Researcher: Which surface of the target, a bacterial HNH endonuclease, does this nanobody cover?

The target sequence is: MKPPICELCGEDFRHEWNGEEAGGGLVQFADYRPLPSGRMGHPEGLAFFCSRHLIEARSLHTLTLSEALQRMQN

The starting nanobody is: QVQLQESGGGLVQAGGSLRLSCAASGRTSDLEATGWFRQAPGKEREFVAAVDRYYLLTYYADSVKGRFTISRDNAKNTVFLQMNSLKPEDTAVYYCAGSRSDDHEATDRNFDYWGKGTQVTVSS

Computed backbone of the complex, before any changes:
């Protein structure tokens, strides 16, 4: 499982974030796929974004993660 | 060293509810996942539920999905298992377990720390 590091800018929130919005949040993209029963880990299409990038990332949730990142970098 | 202490076990009638708690102490920064296993008499210990440290993603055995809910209180290093719609088949000793990794199969060999267990008995 990745720590809560912003997927766009790389800022690390592993000591600040506790599942609340204050330090950012999770976004499920179009390629989100939950793990099989009995498996723990990081699902595909799930990423953390800091508060500066979270609103834009959520607006792009209908894209795949890689497509959304390309859009946000432009 | 991490110490895990379960509480909340007991006797309950079928259809009832019970809430288990697991308090962690010691080197709790080692815990990347915390969860619950159970062992009924004559059976192997089996996975019930777990929650990871960072994203608070939750994982459930198929037999408990929709009935049990795991949650974590980060401020208290405490994990809870809310057990609803209990069945006699849920009767077991319930163990809190902790892992230094959150990326593996949910089997007991992949969990590093264990509580002493708490008995849950569901009468019919």
């Amino acid at each position: 499982m990745k720590p809560p590091i912003c997927e766009l800018c790389g800022e690390d929130f592993r000591h600040e974030w506790n599942g609340e919005e204050a330090g950012g949040g999770l976004v499920q993209f179009a390629d989100y796929r939950p793990l099989p029963s009995g498996r723990m880990g990081h699902p595909e299409g799930l990423a953390f974004f800091c508060s500066r990038h979270l609103i834009e990332a959520r607006s792009l949730h209908t894209l795949t993660l890689s497509e959304a990142l390309q859009r946000m970098q432009n | 060293q991490v110490q895990l202490q379960e509480s909340g076990g007991g006797l309950v009638q079928a259809g009832g509810s019970l809430r288990l708690s697991c308090a962690a102490s010691g080197r709790t920064s080692d815990l990347e996942a915390t969860g619950w296993f159970r062992q009924a008499p004559g059976k192997e210990r089996e996975f019930v539920a777990a929650v990871d440290r960072y994203y608070l993603l939750t994982y459930y055995a198929d037999s408990v999905k929709g009935r049990f809910t795991i949650s974590r209180d980060n401020a208290k290093n405490t994990v809870f298992l809310q057990m609803n719609s209990l069945k006699p088949e849920d009767t077991a000793v319930y163990y809190c377990a902790g892992s230094r990794s959150d990326d593996h199969e949910a089997t007991d060999r992949n969990f590093d720390y264990w509580g002493k267990g708490t008995q849950v008995t569901v009468s019919s």

Modeller: It covers the target's N-terminus, the loop from Ser37 to His42, and hydrophobic strand residues including Leu26, Leu46 and Phe48. Numbering is sequential along each chain, not an antibody scheme. All structures and binding effects here are computed, not measured.

Researcher: What do the nanobody edits Ala33→Tyr in CDR1 and Asp52→Trp in CDR2 do?

Modeller: They are predicted to weaken binding. The rings reach further over the target's N-terminus and Met40, but nanobody Tyr55 and Leu57 lose target Met1, suggesting crowding.

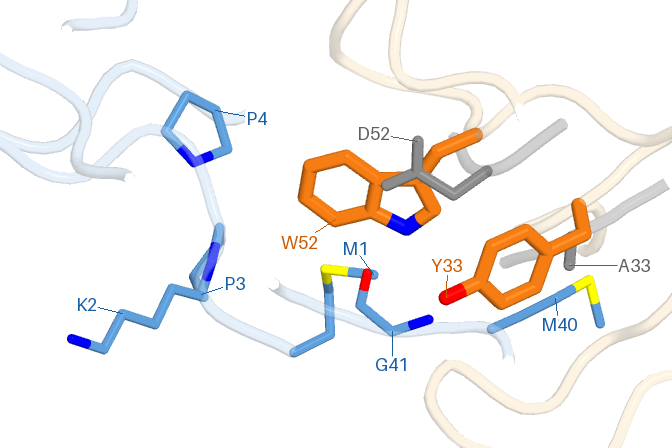
Ala33→Tyr and Asp52→Trp near target Met1 and Met40, with old side chains gray, new ones orange and target residues blue. In every panel, a dashed line is a polar contact in that particular model; a bond that most other predictions lack is treated as absent in the text.

Researcher: And Ala33→Thr with CDR2's Ala50→Thr and Leu56→Tyr?

Modeller: Predicted binding is reduced. Both threonines touch target Met40, while Tyr56 finds no steady partner. Nanobody Tyr59 loses its hydrogen bond to the target's Gly41 backbone, perhaps because the branched threonines disturb the fit.

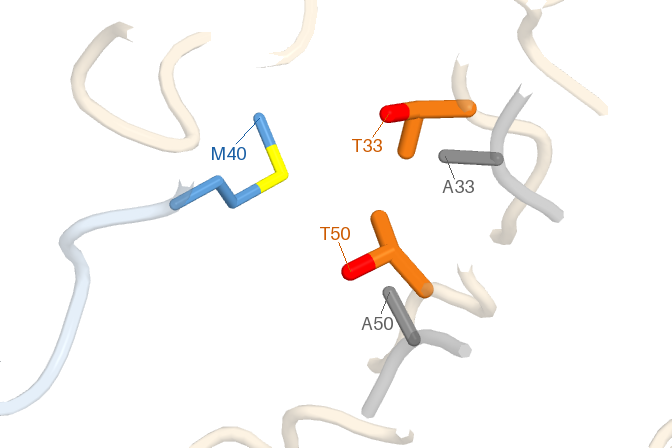
Ala33→Thr and Ala50→Thr beside target Met40.

Researcher: What about His104→Asp and Glu105→Gln in CDR3?

Modeller: The pair is predicted to weaken binding. Asp104 trades a hydrogen bond to target Arg39 for a salt bridge, and Gln105 stays peripheral. These contacts don't explain the decline.

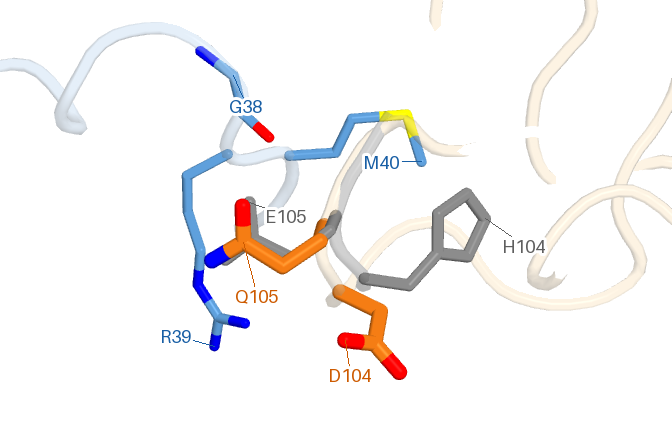
His104→Asp and Glu105→Gln by target Gly38, Arg39 and Met40.

Researcher: Ala33→Lys with Ala50→Asp?

Modeller: Predicted binding is greatly reduced, and no reliable pose emerges. Both alanines lie near target Met40, so burying charges against that hydrophobic side chain is a plausible cause.

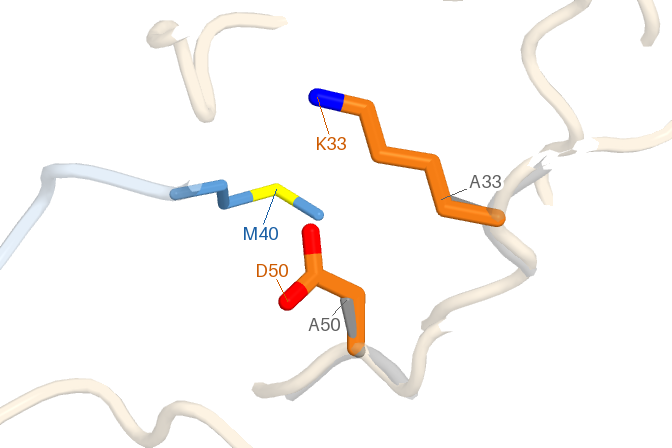
Ala33→Lys and Ala50→Asp near target Met40, laid onto the earlier pose.

Researcher: How do Asp52→Phe and Tyr59→Trp fare in CDR2?

Modeller: Predicted binding is essentially unchanged, so the starting design stays. Position 52 swaps target Met1 for Lys2. Trp59 preserves tyrosine's packing on target Met40 and its hydrogen bond to Gly41, so another ring seems acceptable.

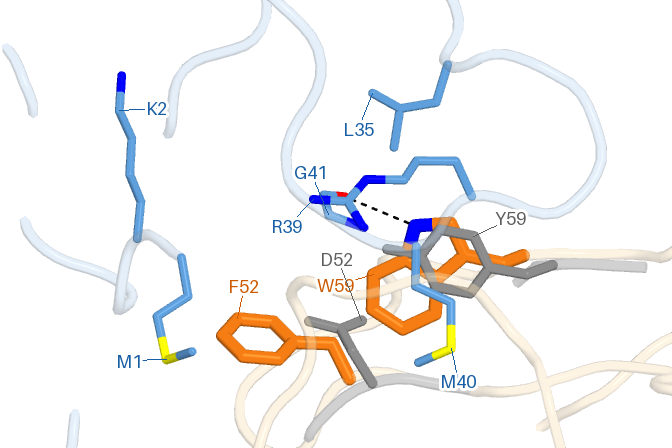
Asp52→Phe and Tyr59→Trp with target Met1, Lys2, Met40 and Gly41.

Researcher: And Tyr59→Phe with Asp102→Tyr in CDR3?

Modeller: Again, predicted binding holds about level. Phe59 still covers target Met40 but lacks the hydroxyl to bond with Gly41. Tyr102 leaves target Met1 for Gly41 and His42. Gains and losses may cancel.

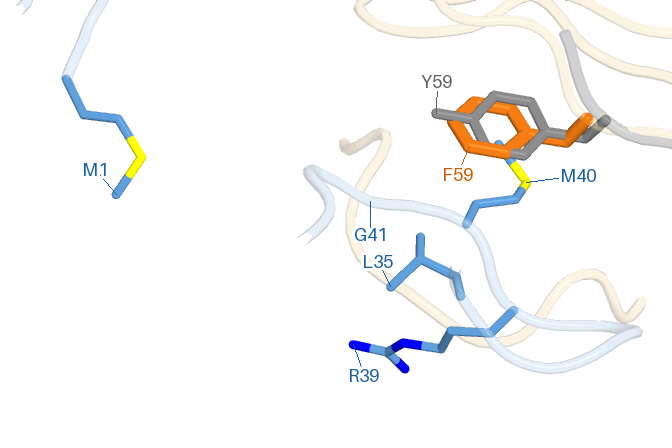
Tyr59→Phe beside target Met40 and Gly41.

Researcher: What happens with Tyr54→Trp and Tyr55→Trp in CDR2?

Modeller: Together they are predicted to strengthen binding, giving the best design so far. Trp54 retains the target's Pro3, Pro4 and Arg14 and adds Lys2. Trp55 gives up some N-terminal packing and target Trp17, but reaches Leu46 and Ala47 and adds a hydrogen bond to the Lys2 backbone. Larger rings probably cover this hydrophobic patch better.

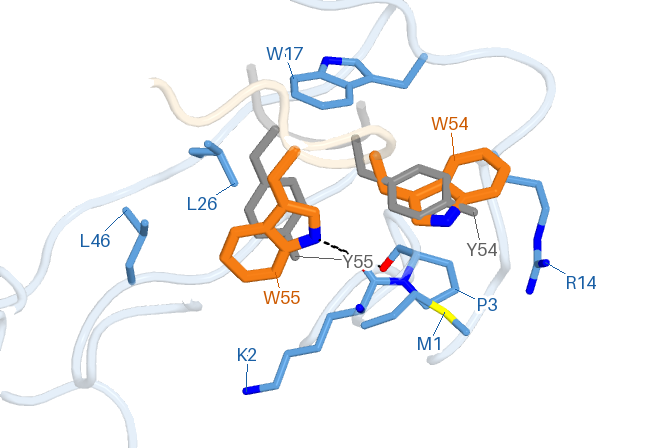
Tyr54→Trp and Tyr55→Trp among target Lys2, Pro3, Arg14, Leu26 and Leu46.

Researcher: On that design, what about Tyr59→Met with Ala106→Tyr in CDR3?

Modeller: Predicted binding is sharply reduced. Tyr106 spreads over target Gly38 to Met40, but Met59 only grazes Met40 and loses the Gly41 bond. The nanobody shifts, taking Trp55 off target Leu26. Either edit could be responsible.

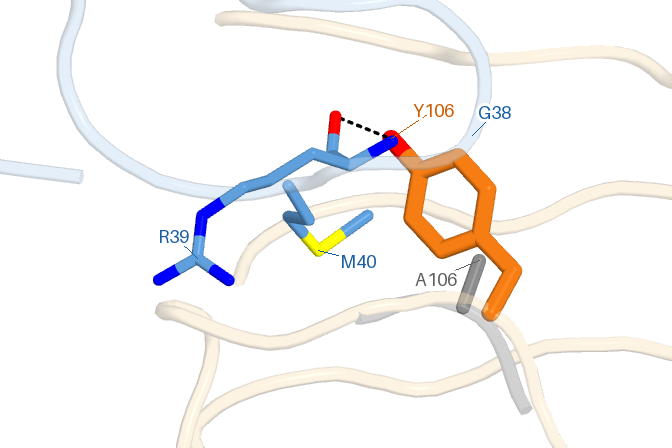
Ala106→Tyr against target Gly38, Arg39 and Met40.

Researcher: Trp55→Tyr with Asp102→Leu?

Modeller: This mutant is predicted to weaken binding. Tyr55 returns toward target Trp17, losing His42 and Leu46. Leu102 packs against target Met1 but no longer bonds to its backbone. Both losses may matter.

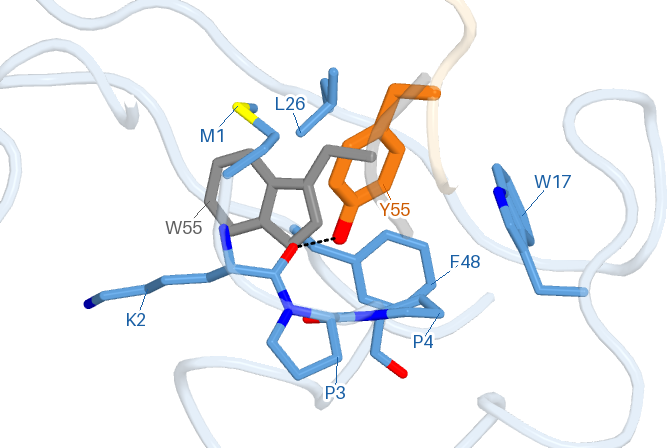
Trp55→Tyr among target Pro3, Trp17, Leu26 and Phe48.

Researcher: Ala33→Pro with Asp103→Thr in CDR3?

Modeller: Predicted binding is reduced. Pro33 sits closer against target Met40, while neutral Thr103 gives up the salt bridge to target Arg39. Proline may also strain CDR1, so the cause is uncertain.

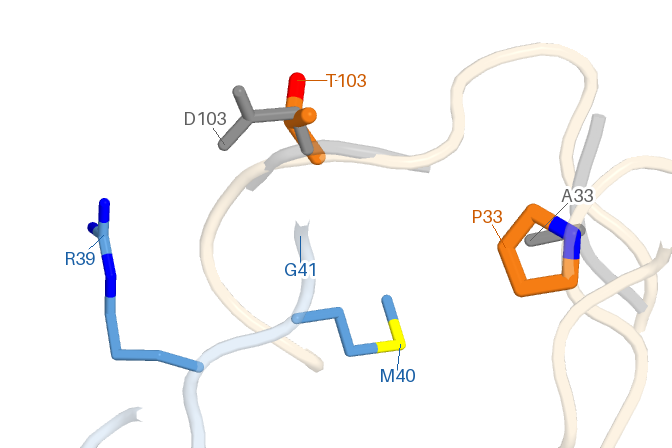
Ala33→Pro and Asp103→Thr near target Arg39, Met40 and Gly41.

Researcher: How about Tyr59→Asn and Asp103→Glu?

Modeller: These are predicted to weaken binding. Asn59 bonds to the backbone at target Pro36, Gly38 and Arg39 but leaves Met40, and Glu103 loses the Arg39 salt bridge. The new hydrogen bonds may be poor substitutes for a ring.

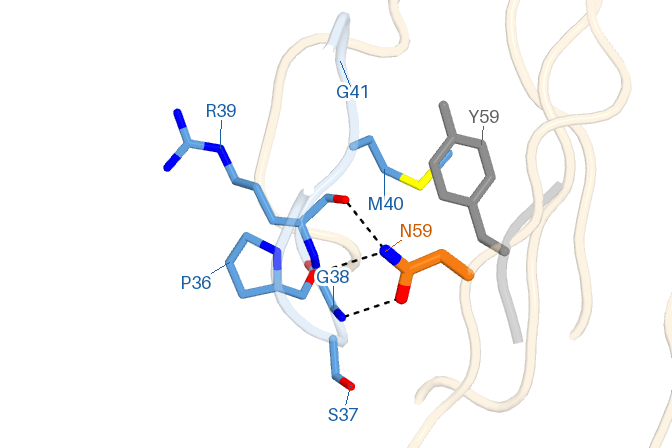
Tyr59→Asn along the target loop from Pro36 to Gly41.

Researcher: Ala50→Ser with Leu56→Phe?

Modeller: Predicted binding is reduced. Ser50 hardly reaches target Met40, and position 56 lacks a steady contact before and after. A polar hydroxyl may suit this spot less than alanine's methyl.

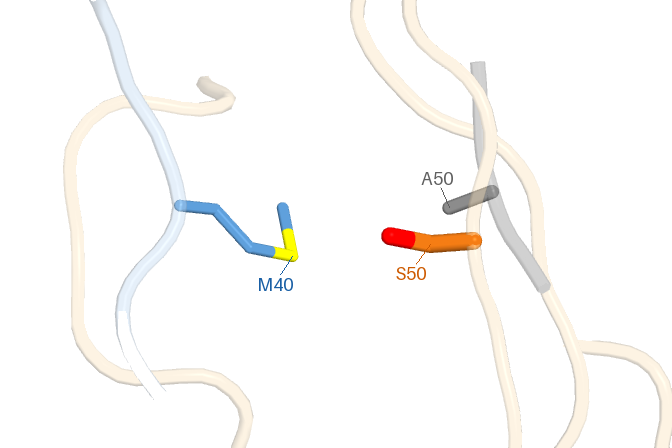
Ala50→Ser beside target Met40.

Researcher: What of Asp103→Glu, His104→Asp and Ala106→Leu together?

Modeller: Predicted binding is improved, making this the best design so far. Glu103 exchanges the target Arg39 salt bridge for a hydrogen bond to His42. Asp104 loses its packing on target Met40 but keeps the backbone bond. Leu106 extends alanine's packing from Met40 to Gly38 and Arg39, plausibly a snugger fit. Glu103 and Asp104 each appear in weaker mutants too, so context may matter, and no edit is isolated.

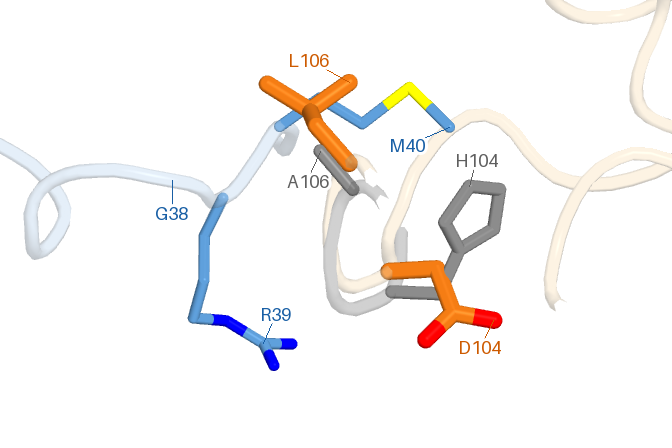
His104→Asp and Ala106→Leu along target Gly38, Arg39 and Met40.

Researcher: From there, Tyr59→Lys, Asp104→Ile and Leu106→Trp?

Modeller: They are predicted to weaken binding severely, leaving no dependable pose. All three positions border target Met40. A charge replacing the ring, or excess bulk in CDR3, could disrupt that fit.

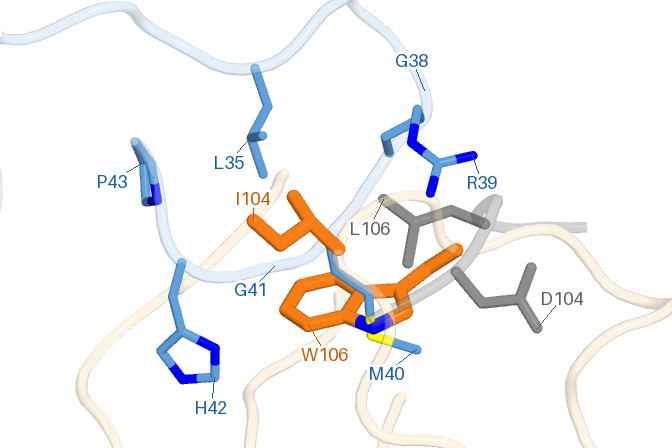
Asp104→Ile and Leu106→Trp near target Gly38 to Pro43, laid onto the earlier pose.

Researcher: Leu57→Val in CDR2 with Ser99→Asn in CDR3?

Modeller: Predicted binding is reduced. Shorter Val57 touches target Met1 instead of Leu46, while position 99 still only brushes Met40. Leucine's reach to the strand probably helps.

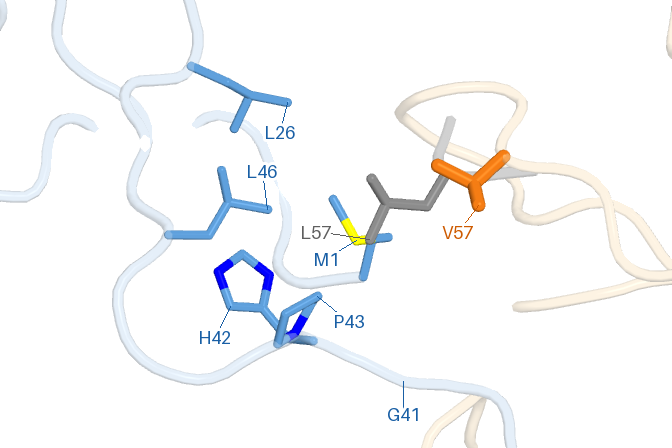
Leu57→Val near target Met1 and Leu46.

Researcher: And Asp52→Gln with Glu105→Tyr?

Modeller: This pair is predicted to strengthen binding and becomes the best design so far. Where Asp52 only skims target His42, the longer Gln52 hydrogen-bonds to the Gly41 backbone. Tyr105 lies against target Arg39 as glutamate does, and rings often suit arginine. Either could contribute.

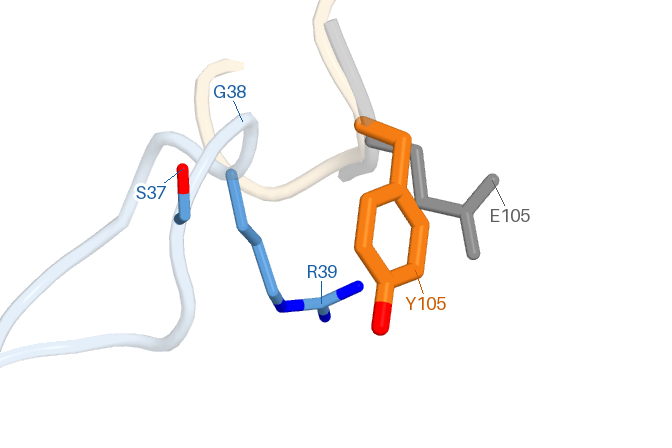
Glu105→Tyr beside target Ser37, Gly38 and Arg39.

Researcher: What about Ala33→Leu, Trp55→Ile and Leu106→Gln?

Modeller: Predicted binding is heavily reduced, with no trustworthy pose. The edits remove the ring lying on target Leu26 and Leu46 and alter side chains flanking Met40, so both patches may suffer.

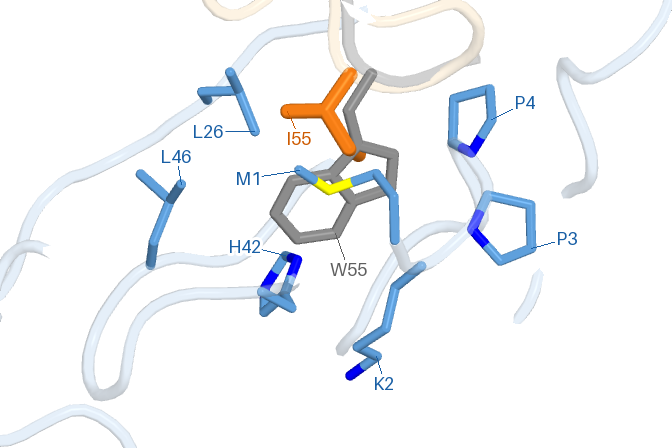
Trp55→Ile among target Lys2, Pro3, Leu26, His42 and Leu46.

Researcher: Which design is best overall?

Modeller: The one carrying Gln52, Trp54, Trp55, Glu103, Asp104, Tyr105 and Leu106. Its predicted binding is far stronger than the starting design's, and its modelled interface is confident.

Its sequence is: QVQLQESGGGLVQAGGSLRLSCAASGRTSDLEATGWFRQAPGKEREFVAAVQRWWLLTYYADSVKGRFTISRDNAKNTVFLQMNSLKPEDTAVYYCAGSRSDEDYLTDRNFDYWGKGTQVTVSS

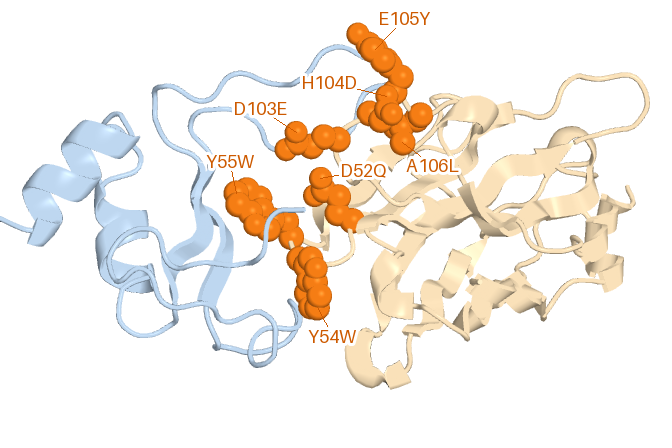
The final complex, with the target pale blue, the nanobody pale orange and side chains differing from the start as orange spheres.

Researcher: So what does this target want from a binder?

Modeller: The predictions favor large rings at nanobody positions 54 and 55, covering the target's N-terminal prolines and hydrophobic strands, with Leu57 reaching target Leu46. Around target Met40, they favor an aromatic at 59, leucine at 106 and alanines at 33 and 50. Nanobody Gln52, Asp102 and Glu103 supply polar contacts, Tyr105 covers target Arg39, and CDR3 bonds backbone to backbone with the target loop.

They disfavor losing the ring at 55 or 59, shortening 57, and adding bulk or polarity at 33 and 50. Since every mutant combines edits, these single-position preferences remain inferences.